# Side-chain changes in a minibinder against an acyl-CoA thioester hydrolase

The target was an acyl-CoA thioester hydrolase from Bacillota, a type of enzyme that splits acyl-CoA into a free acid and coenzyme A. Its binding site combined an exposed β-strand, a neighboring helix and the loops around them.

Target sequence: MINYILKGVIKMKTQFRVRYKETDRMGIVYHSNYIVWFDVGRTELLRSLGFDYRHLEEIGLMLPVVEVNVKYKSPSYYDDLIEIEASILEVSRVKVKFGYKVYRGQTLLAEGYTVHGFTDNNLKPIALNKFNKEIYELFLKSAVSNLEDKG

Starting binder, 63 residues: MRVIVDFPDNVTPAAIEAAFLDVIERYFPSLQPGKEQEVNVRFRLRRRGDRVELEIVMTIRDQ

Predicted starting complex, target first:
């Protein structure tokens, strides 16, 4: 519990190589694969915060995406070593916003965010603080942007 | 640009995700060298009787 006090910001970094199937005939990575990479980074971020994917499924909490934003700055290619950096930007009772940066070495290839609503297993919107207060408070503790407003 | 994808009532979240990734790949395949783009996509799910409708609204900005 003391670790979050030392920095106040939680970021998760994950590395992988671009696969052949992720690229077009010229070896350039498809736009859609950056969104998959965001998902990879988000999944590992949540895992690092103690969220077992099985636990979320067991309690019936879903996080459907409602917005994706990607700024594509430079292409990536087959066999590039990619680093995805993910963090929680904002949390409310009804949604969570994740931020992402995609690197090759020190080169920023893309950055953006995803916004997810909270629903039950029937895709009905819920207020997370009422649905599961413990998870809601853990999300709040993990979010950077509850300390900063990004407009 | 608007795209509507229609599903049966029992659609899974995985199937919804696959559908929107397919739409993005179809309309925004890859970044050309020397170009920068910003893509924003908003999603809206609605139940319509025994169906689920996914509305996808996409914008592209060249920079």
């Amino acid at each position: 519990m003391i670790n979050y006090i030392l920095k106040g910001v939680i970021k998760m970094k994950t590395q992988f190589r671009v696969r052949y199937k992720e690229t077009d005939r010229m070896g350039i990575v498809y736009h859609s694969n950056y969104i998959v990479w965001f998902d990879v980074g988000r999944t590992e971020l949540l895992r690092s915060l103690g969220f077992d994917y099985r636990h979320l499924e067991e309690i019936g909490l879903m996080l459907p995406v409602v917005e994706v934003n990607v700024k594509y700055k430079s292409p990536s290619y087959y066999d590039d070593l990619i680093e995805i950096e993910a963090s929680i930007l904002e949390v409310s009772r009804v949604k969570v916003k994740f931020g992402y940066k995609v690197y090759r070495g020190q080169t920023l290839l893309a950055e953006g965010y995803t916004v997810h609503g909270f629903t039950d297993n029937n895709l009905k919107p819920i207020a997370l603080n009422k649905f599961n207060k413990e998870i809601y408070e853990l999300f709040l503790k993990s979010a950077v942007s509850n300390l900063e407003d990004k407009g | 640009m608007r795209v509507i994808v229609d599903f049966p009532d029992n659609v899974t979240p995985a199937a919804i995700e696959a559908a929107f990734l397919d739409v993005i790949e179809r309309y925004f395949p890859s970044l050309q060298p020397g170009k920068e783009q910003e893509v924003n996509v908003r999603f809206r799910l609605r139940r319509r009787g025994d169906r689920v409708e996914l509305e996808i609204v996409m914008t592209i900005r060249d920079q």

The binder's second strand paired with target residues Val66 to Tyr72, its first helix lay against target Ile35, and the loop after that helix wrapped around target His31.

All structures and binding effects here are model predictions, and experiments might show something different. Each variant was compared with the parent sequence, meaning the best design up to that point.

## P29G

Binder Pro29, in the loop, rested against target Tyr30 and made a backbone hydrogen bond with target His31. With glycine there, the variant was predicted to bind better and became the parent sequence.

Gly29 gave up the Tyr30 contact but added backbone hydrogen bonding to His31, while binder Leu31 lost its bond to that residue. Glycine's flexibility probably let the loop settle more comfortably around the histidine.

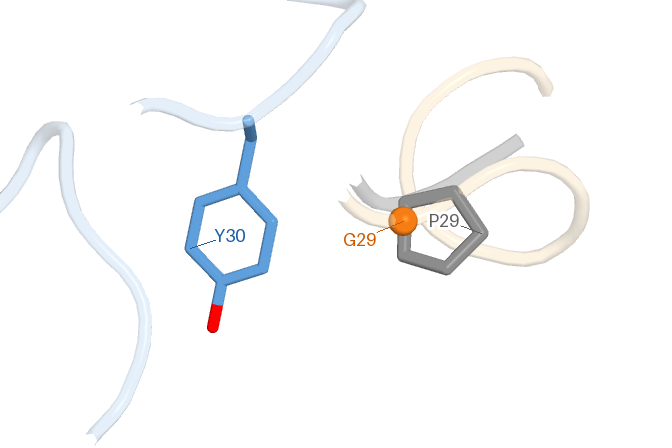
P29G beside target Tyr30, with the old side chain in gray, the new residue in orange and the target in blue. Throughout, dashed lines are the polar contacts of just the one model drawn; the text follows the consensus of the predictions, so the two can differ.

## E36I

Further along the binder loop, Glu36 lay against target Lys73. Computed binding went down when it became isoleucine.

Ile36 touched target His31 and Tyr72 instead, and binder Phe20 and Leu21 lost contact with the target helix. A branched hydrocarbon may be a poor substitute for a long polar chain beside lysine.

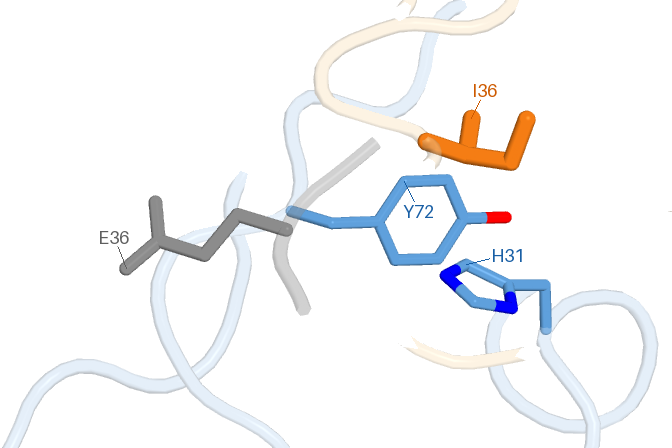
E36I with target His31 and Tyr72, the old binder superimposed on the new pose.

## E38I

On the binder strand, Glu38 hydrogen-bonded to target Asn69 and leaned on target Lys71. The isoleucine variant was predicted to bind far worse.

It could not be placed reliably on the target, so its contacts are unknown. Isoleucine has neither a hydrogen-bonding side chain nor a charge to complement lysine, which may account for the loss.

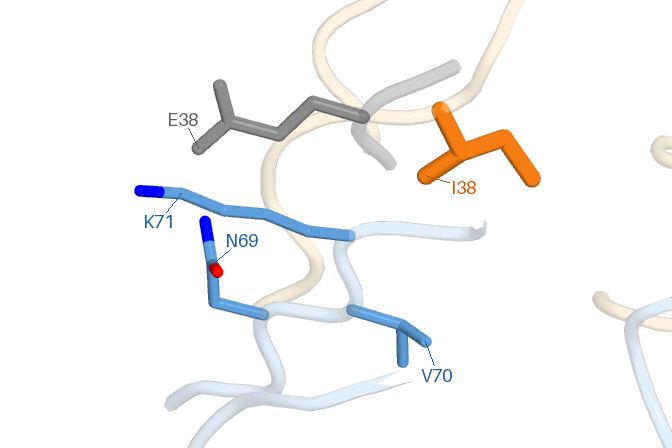
E38I overlaid on the earlier design's pose, with target Asn69, Val70 and Lys71.

## F43L

The ring of binder Phe43 spread across target Val65, Val66, Glu67 and Val68. Replacing it with leucine was predicted to stabilize the complex, and the mutation was carried forward.

Leu43 touched only Val65 and Val66, keeping the backbone bond to Val66, while binder Glu25 gained a hydrogen bond to target Ser32. The smaller side chain perhaps fitted this end of the strand more easily.

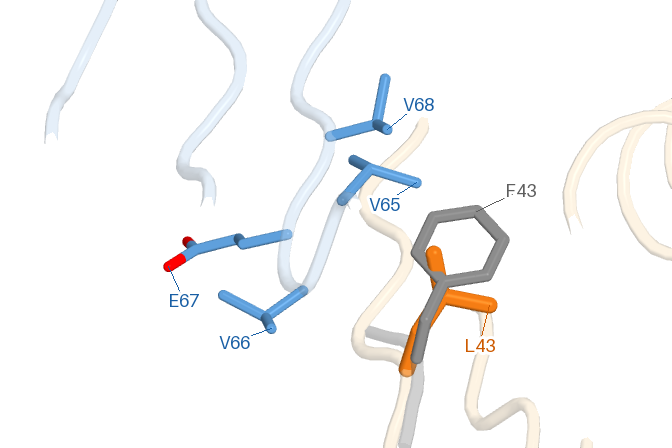
F43L against target Val65, Val66, Glu67 and Val68.

## E36N

Binder Glu36, still alongside target Lys73, was changed to the shorter, neutral asparagine. Computed binding fell sharply.

Asn36 only grazed target Tyr72 and Lys73, and binder Phe28 and Gly29 lost their backbone bonds to target His31. As with isoleucine, the side chain may have been too short to lie along the lysine, with consequences elsewhere in the interface.

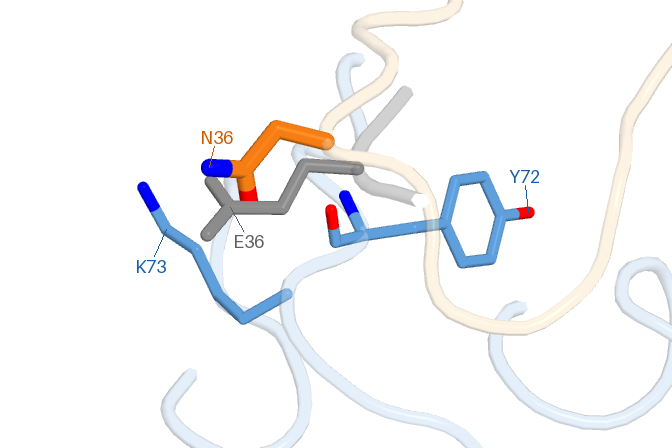
E36N near target Tyr72 and Lys73.

## P13I + L43I

Pro13, on the binder helix, touched target Met62, and binder Leu43 sat on target Val65 and Val66. Turning both into isoleucine left computed binding about the same, and the parent sequence was retained.

Ile13 also reached target Pro64, Ile43 reproduced leucine's contacts, and binder Phe20 came away from target Ile35. Both sites seemed to accept a medium-sized hydrophobic residue, although opposing effects could have cancelled.

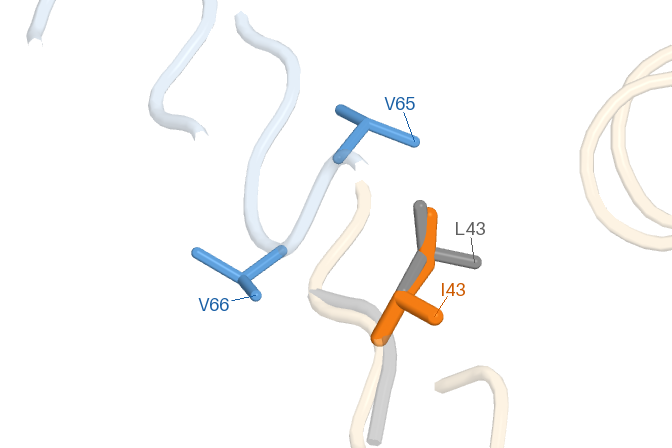
L43I with target Val65 and Val66.

## Q37I

Binder Gln37 hydrogen-bonded to target His31 through its side chain and to target Tyr72 through its backbone. Isoleucine here was predicted to destabilize the complex.

The backbone pairing survived, but Ile37 could offer His31 only nonpolar contact, and binder Ser30 also lost its backbone bond to that histidine. Gains elsewhere, including a salt bridge from binder Glu17 to target Arg42, apparently did not make up for leaving His31 short of polar partners.

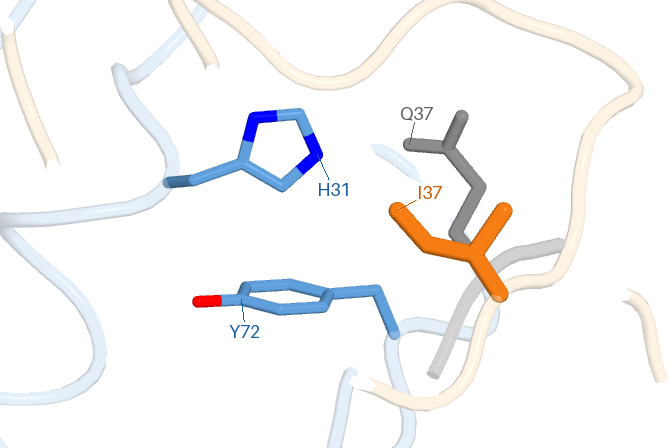
Q37I beside target His31 and Tyr72.

## E17Y + Q37L

Binder Glu17, close to the like-charged target Asp39, became tyrosine, while binder Gln37, a hydrogen-bond partner of target His31, became leucine. This variant was predicted to bind much worse.

Tyr17 reached target Val65. Leu37 pressed against target His31 and Tyr72 without the side-chain hydrogen bond. The resemblance to Q37I suggests that this missing bond mattered, but the mutations' effects cannot be separated.

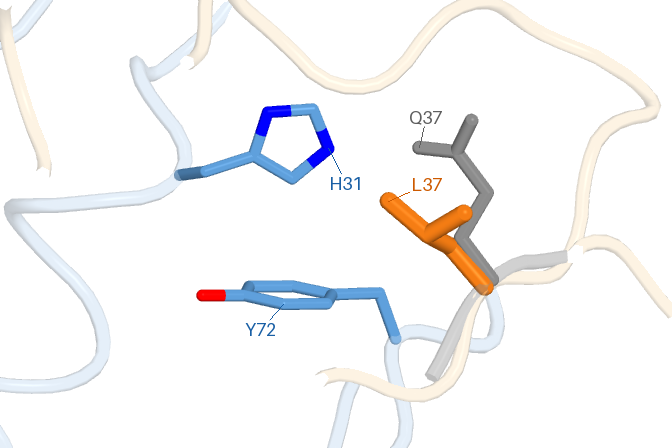
Q37L beside target His31 and Tyr72.

## S30P

In the binder loop, Ser30 hydrogen-bonded to target Asp24, touched target Ile28 and bonded through its backbone to target His31. With proline, computed binding went down steeply.

Pro30 lay against target Asp24, Ile28 and Tyr30 but formed no hydrogen bonds, and binder Phe28 lost its backbone bond to His31. Proline lacks both a hydroxyl and a backbone NH, so it probably left the aspartate unsatisfied while stiffening the loop.

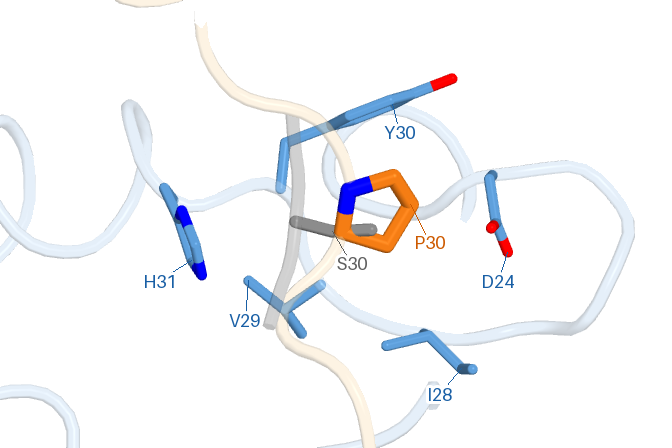
S30P among target Asp24, Ile28, Val29, Tyr30 and His31.

## I16Y

Ile16, on the binder helix, made only glancing contact with target Leu123. Tyrosine made little difference to predicted binding and was not kept.

Tyr16 covered target Pro64, Val65 and Leu123 and hydrogen-bonded to the Val65 backbone. However, binder Leu21 lost target Ile35 and Val36, and binder Glu25 lost target Tyr30. Gains at one end of the helix seem to have been offset at the other.

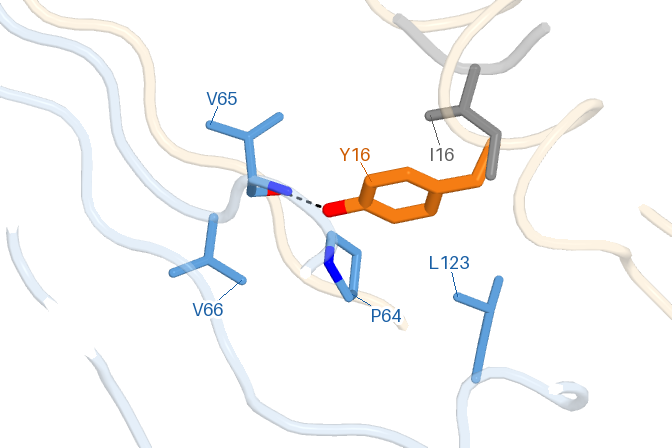
I16Y with target Pro64, Val65, Val66 and Leu123.

## E36Q + N40L

Binder Glu36 lay along target Lys73, and in this parent binder Asn40 hydrogen-bonded to target Asn69. With glutamine and leucine in their places, the variant was predicted to bind about as well, so the parent sequence stayed.

Gln36 preserved the Lys73 contact, and Leu40 rested on target Glu67 and Asn69. Glutamine matches glutamate's length, hinting that reach mattered more than charge at position 36, though Leu40 could have masked a cost.

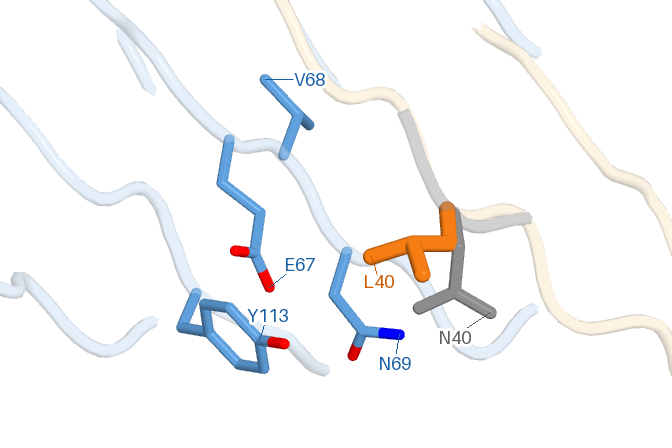
N40L with target Glu67, Val68, Asn69 and Tyr113.

## F20L + I24V

On the binder helix, Phe20 contacted target Ile35 and Val68, while Ile24 contacted target His31, Ser32 and Ile35. Shrinking them to leucine and valine was predicted to stabilize the complex, and both mutations joined the parent sequence.

Val24 kept the same partners, whereas Leu20 hardly reached the target. Binder Pro13 now met target Pro64, and binder Glu17 formed a salt bridge with target Arg42, although binder Glu25 lost target Tyr30 and Ser32. Less bulk may have let the helix reseat itself, but neither mutation can be credited alone.

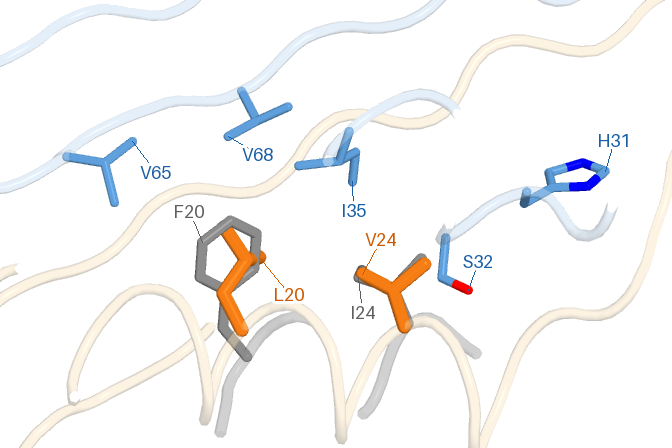
F20L + I24V facing target His31, Ser32, Ile35, Val65 and Val68.

## L43P

Binder Leu43 touched target Val65 and Val66 and paired with the Val66 backbone. Computed binding was essentially unchanged by proline, which was not adopted.

Pro43 still touched both valines but lost the backbone bond, and binder Arg47 lost its bond to target Asn122. Binder Leu20 gained contact with target Ile35. Compact nonpolar contact may have mattered more here than continued strand pairing.

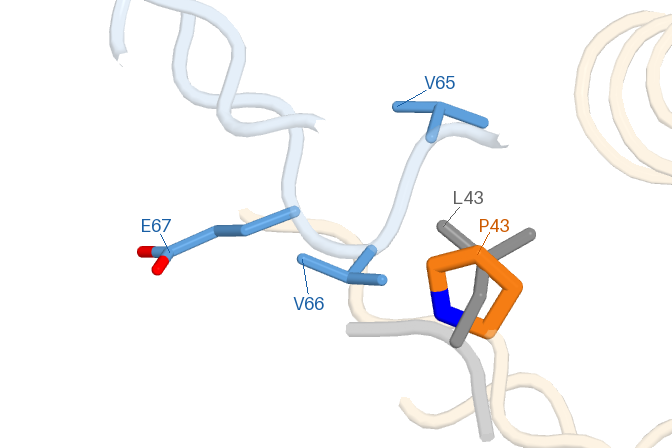
L43P beside target Val65, Val66 and Glu67.

## E17D

Binder Glu17 formed a salt bridge with target Arg42 while sitting against the negatively charged target Asp39. Shortening it to aspartate had no clear effect on predicted binding, and the parent sequence remained.

Asp17 lost the salt bridge and no longer pressed on Asp39, though the like charges stayed close. In such mixed surroundings, the bridge was probably worth little overall.

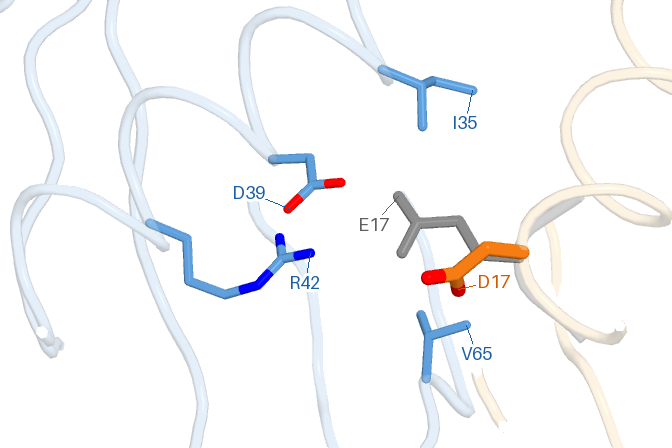
E17D with target Ile35, Asp39, Arg42 and Val65.

## V11A

Val11, in the loop before the binder helix, just brushed target Leu123. The alanine variant was predicted to bind about equally well and was set aside.

Ala11 was similarly distant, while binder Leu45 picked up contact with Leu123. The position was likely too peripheral to matter much.

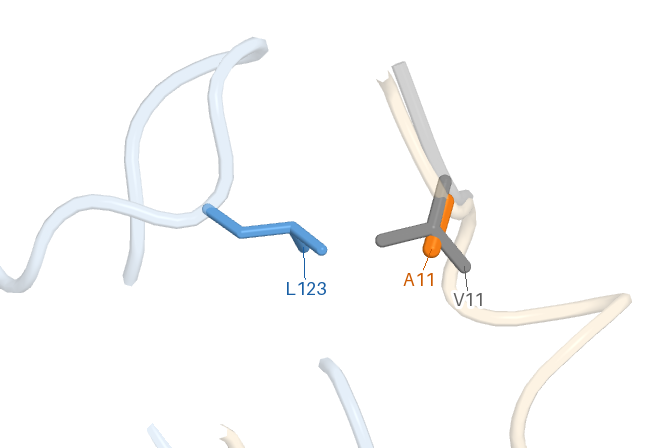
V11A near target Leu123.

## S30P with Leu20 and Val24 in place

In the updated parent, binder Ser30 hydrogen-bonded to target Asp24 and touched target Ile28 and Tyr30. Proline was again predicted to bind worse, though by a smaller margin than before.

Pro30 touched all of these residues but could not bond to Asp24. A loss in both backgrounds points to the serine hydroxyl as useful, although proline's rigidity may also have contributed.

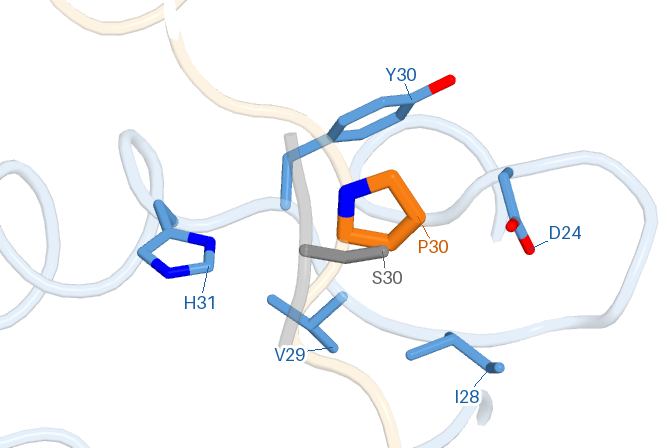
S30P with target Asp24, Ile28, Val29, Tyr30 and His31.

## R42W

On the binder strand, Arg42 lay against target Glu67 and formed a salt bridge with it. Tryptophan was predicted to destabilize the complex severely.

Trp42 still touched Glu67, but the salt bridge was gone and no other contacts changed. The positive charge was most likely what this position contributed.

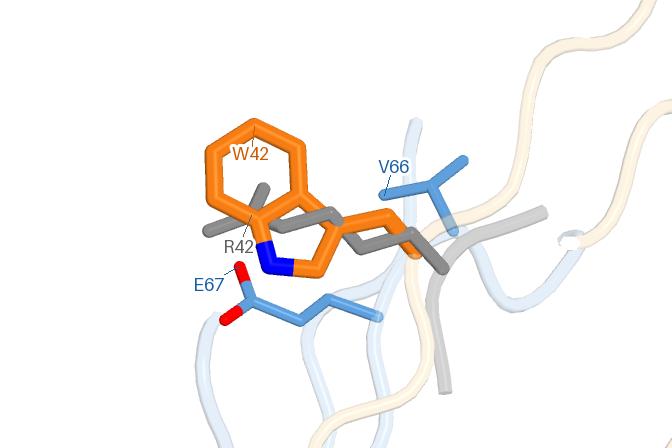
R42W beside target Val66 and Glu67.

## F20L + I24V + P29G + F43L

The best design carried these four mutations, each to a smaller side chain. It was predicted to bind far better than the starting binder, and its interface was modelled with confidence.

Final sequence: MRVIVDFPDNVTPAAIEAALLDVVERYFGSLQPGKEQEVNVRLRLRRRGDRVELEIVMTIRDQ

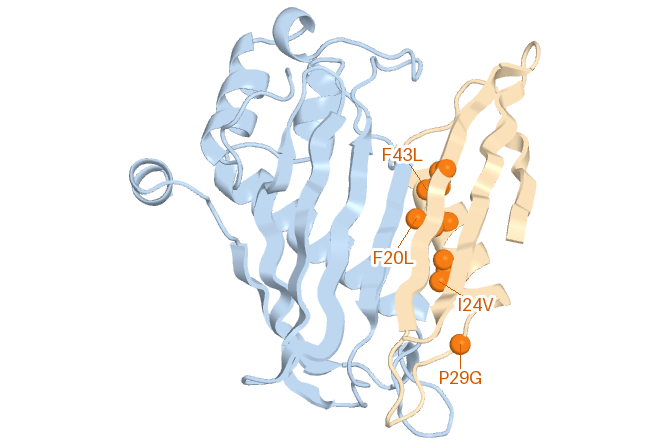
The whole final complex, with the target in pale blue, the binder in pale orange and side chains that differ from the start as orange spheres.

## What this target wants from a binder

The predictions favored a strand paired with target Val66 to Tyr72 and carrying polar side chains matched to their neighbors: binder Gln37 for target His31, binder Glu38 for target Asn69 and Lys71, and binder Arg42 for target Glu67. In the binder loop, they favored flexible glycine at 29, serine at 30 for target Asp24, and a long polar residue at 36 for target Lys73.

The nonpolar patches suited side chains of modest size, with binder Leu43 on target Val65 and Val66, and the binder's Leu20 and Val24 pair flanking Leu21 near target Ile35. Binder positions 11, 13, 16, 17 and 40 tolerated at least one change without a predicted gain.

The changes to avoid, according to the predictions, were hydrophobic replacements at binder positions 37, 38 and 42, shorter side chains at 36, and proline at 30.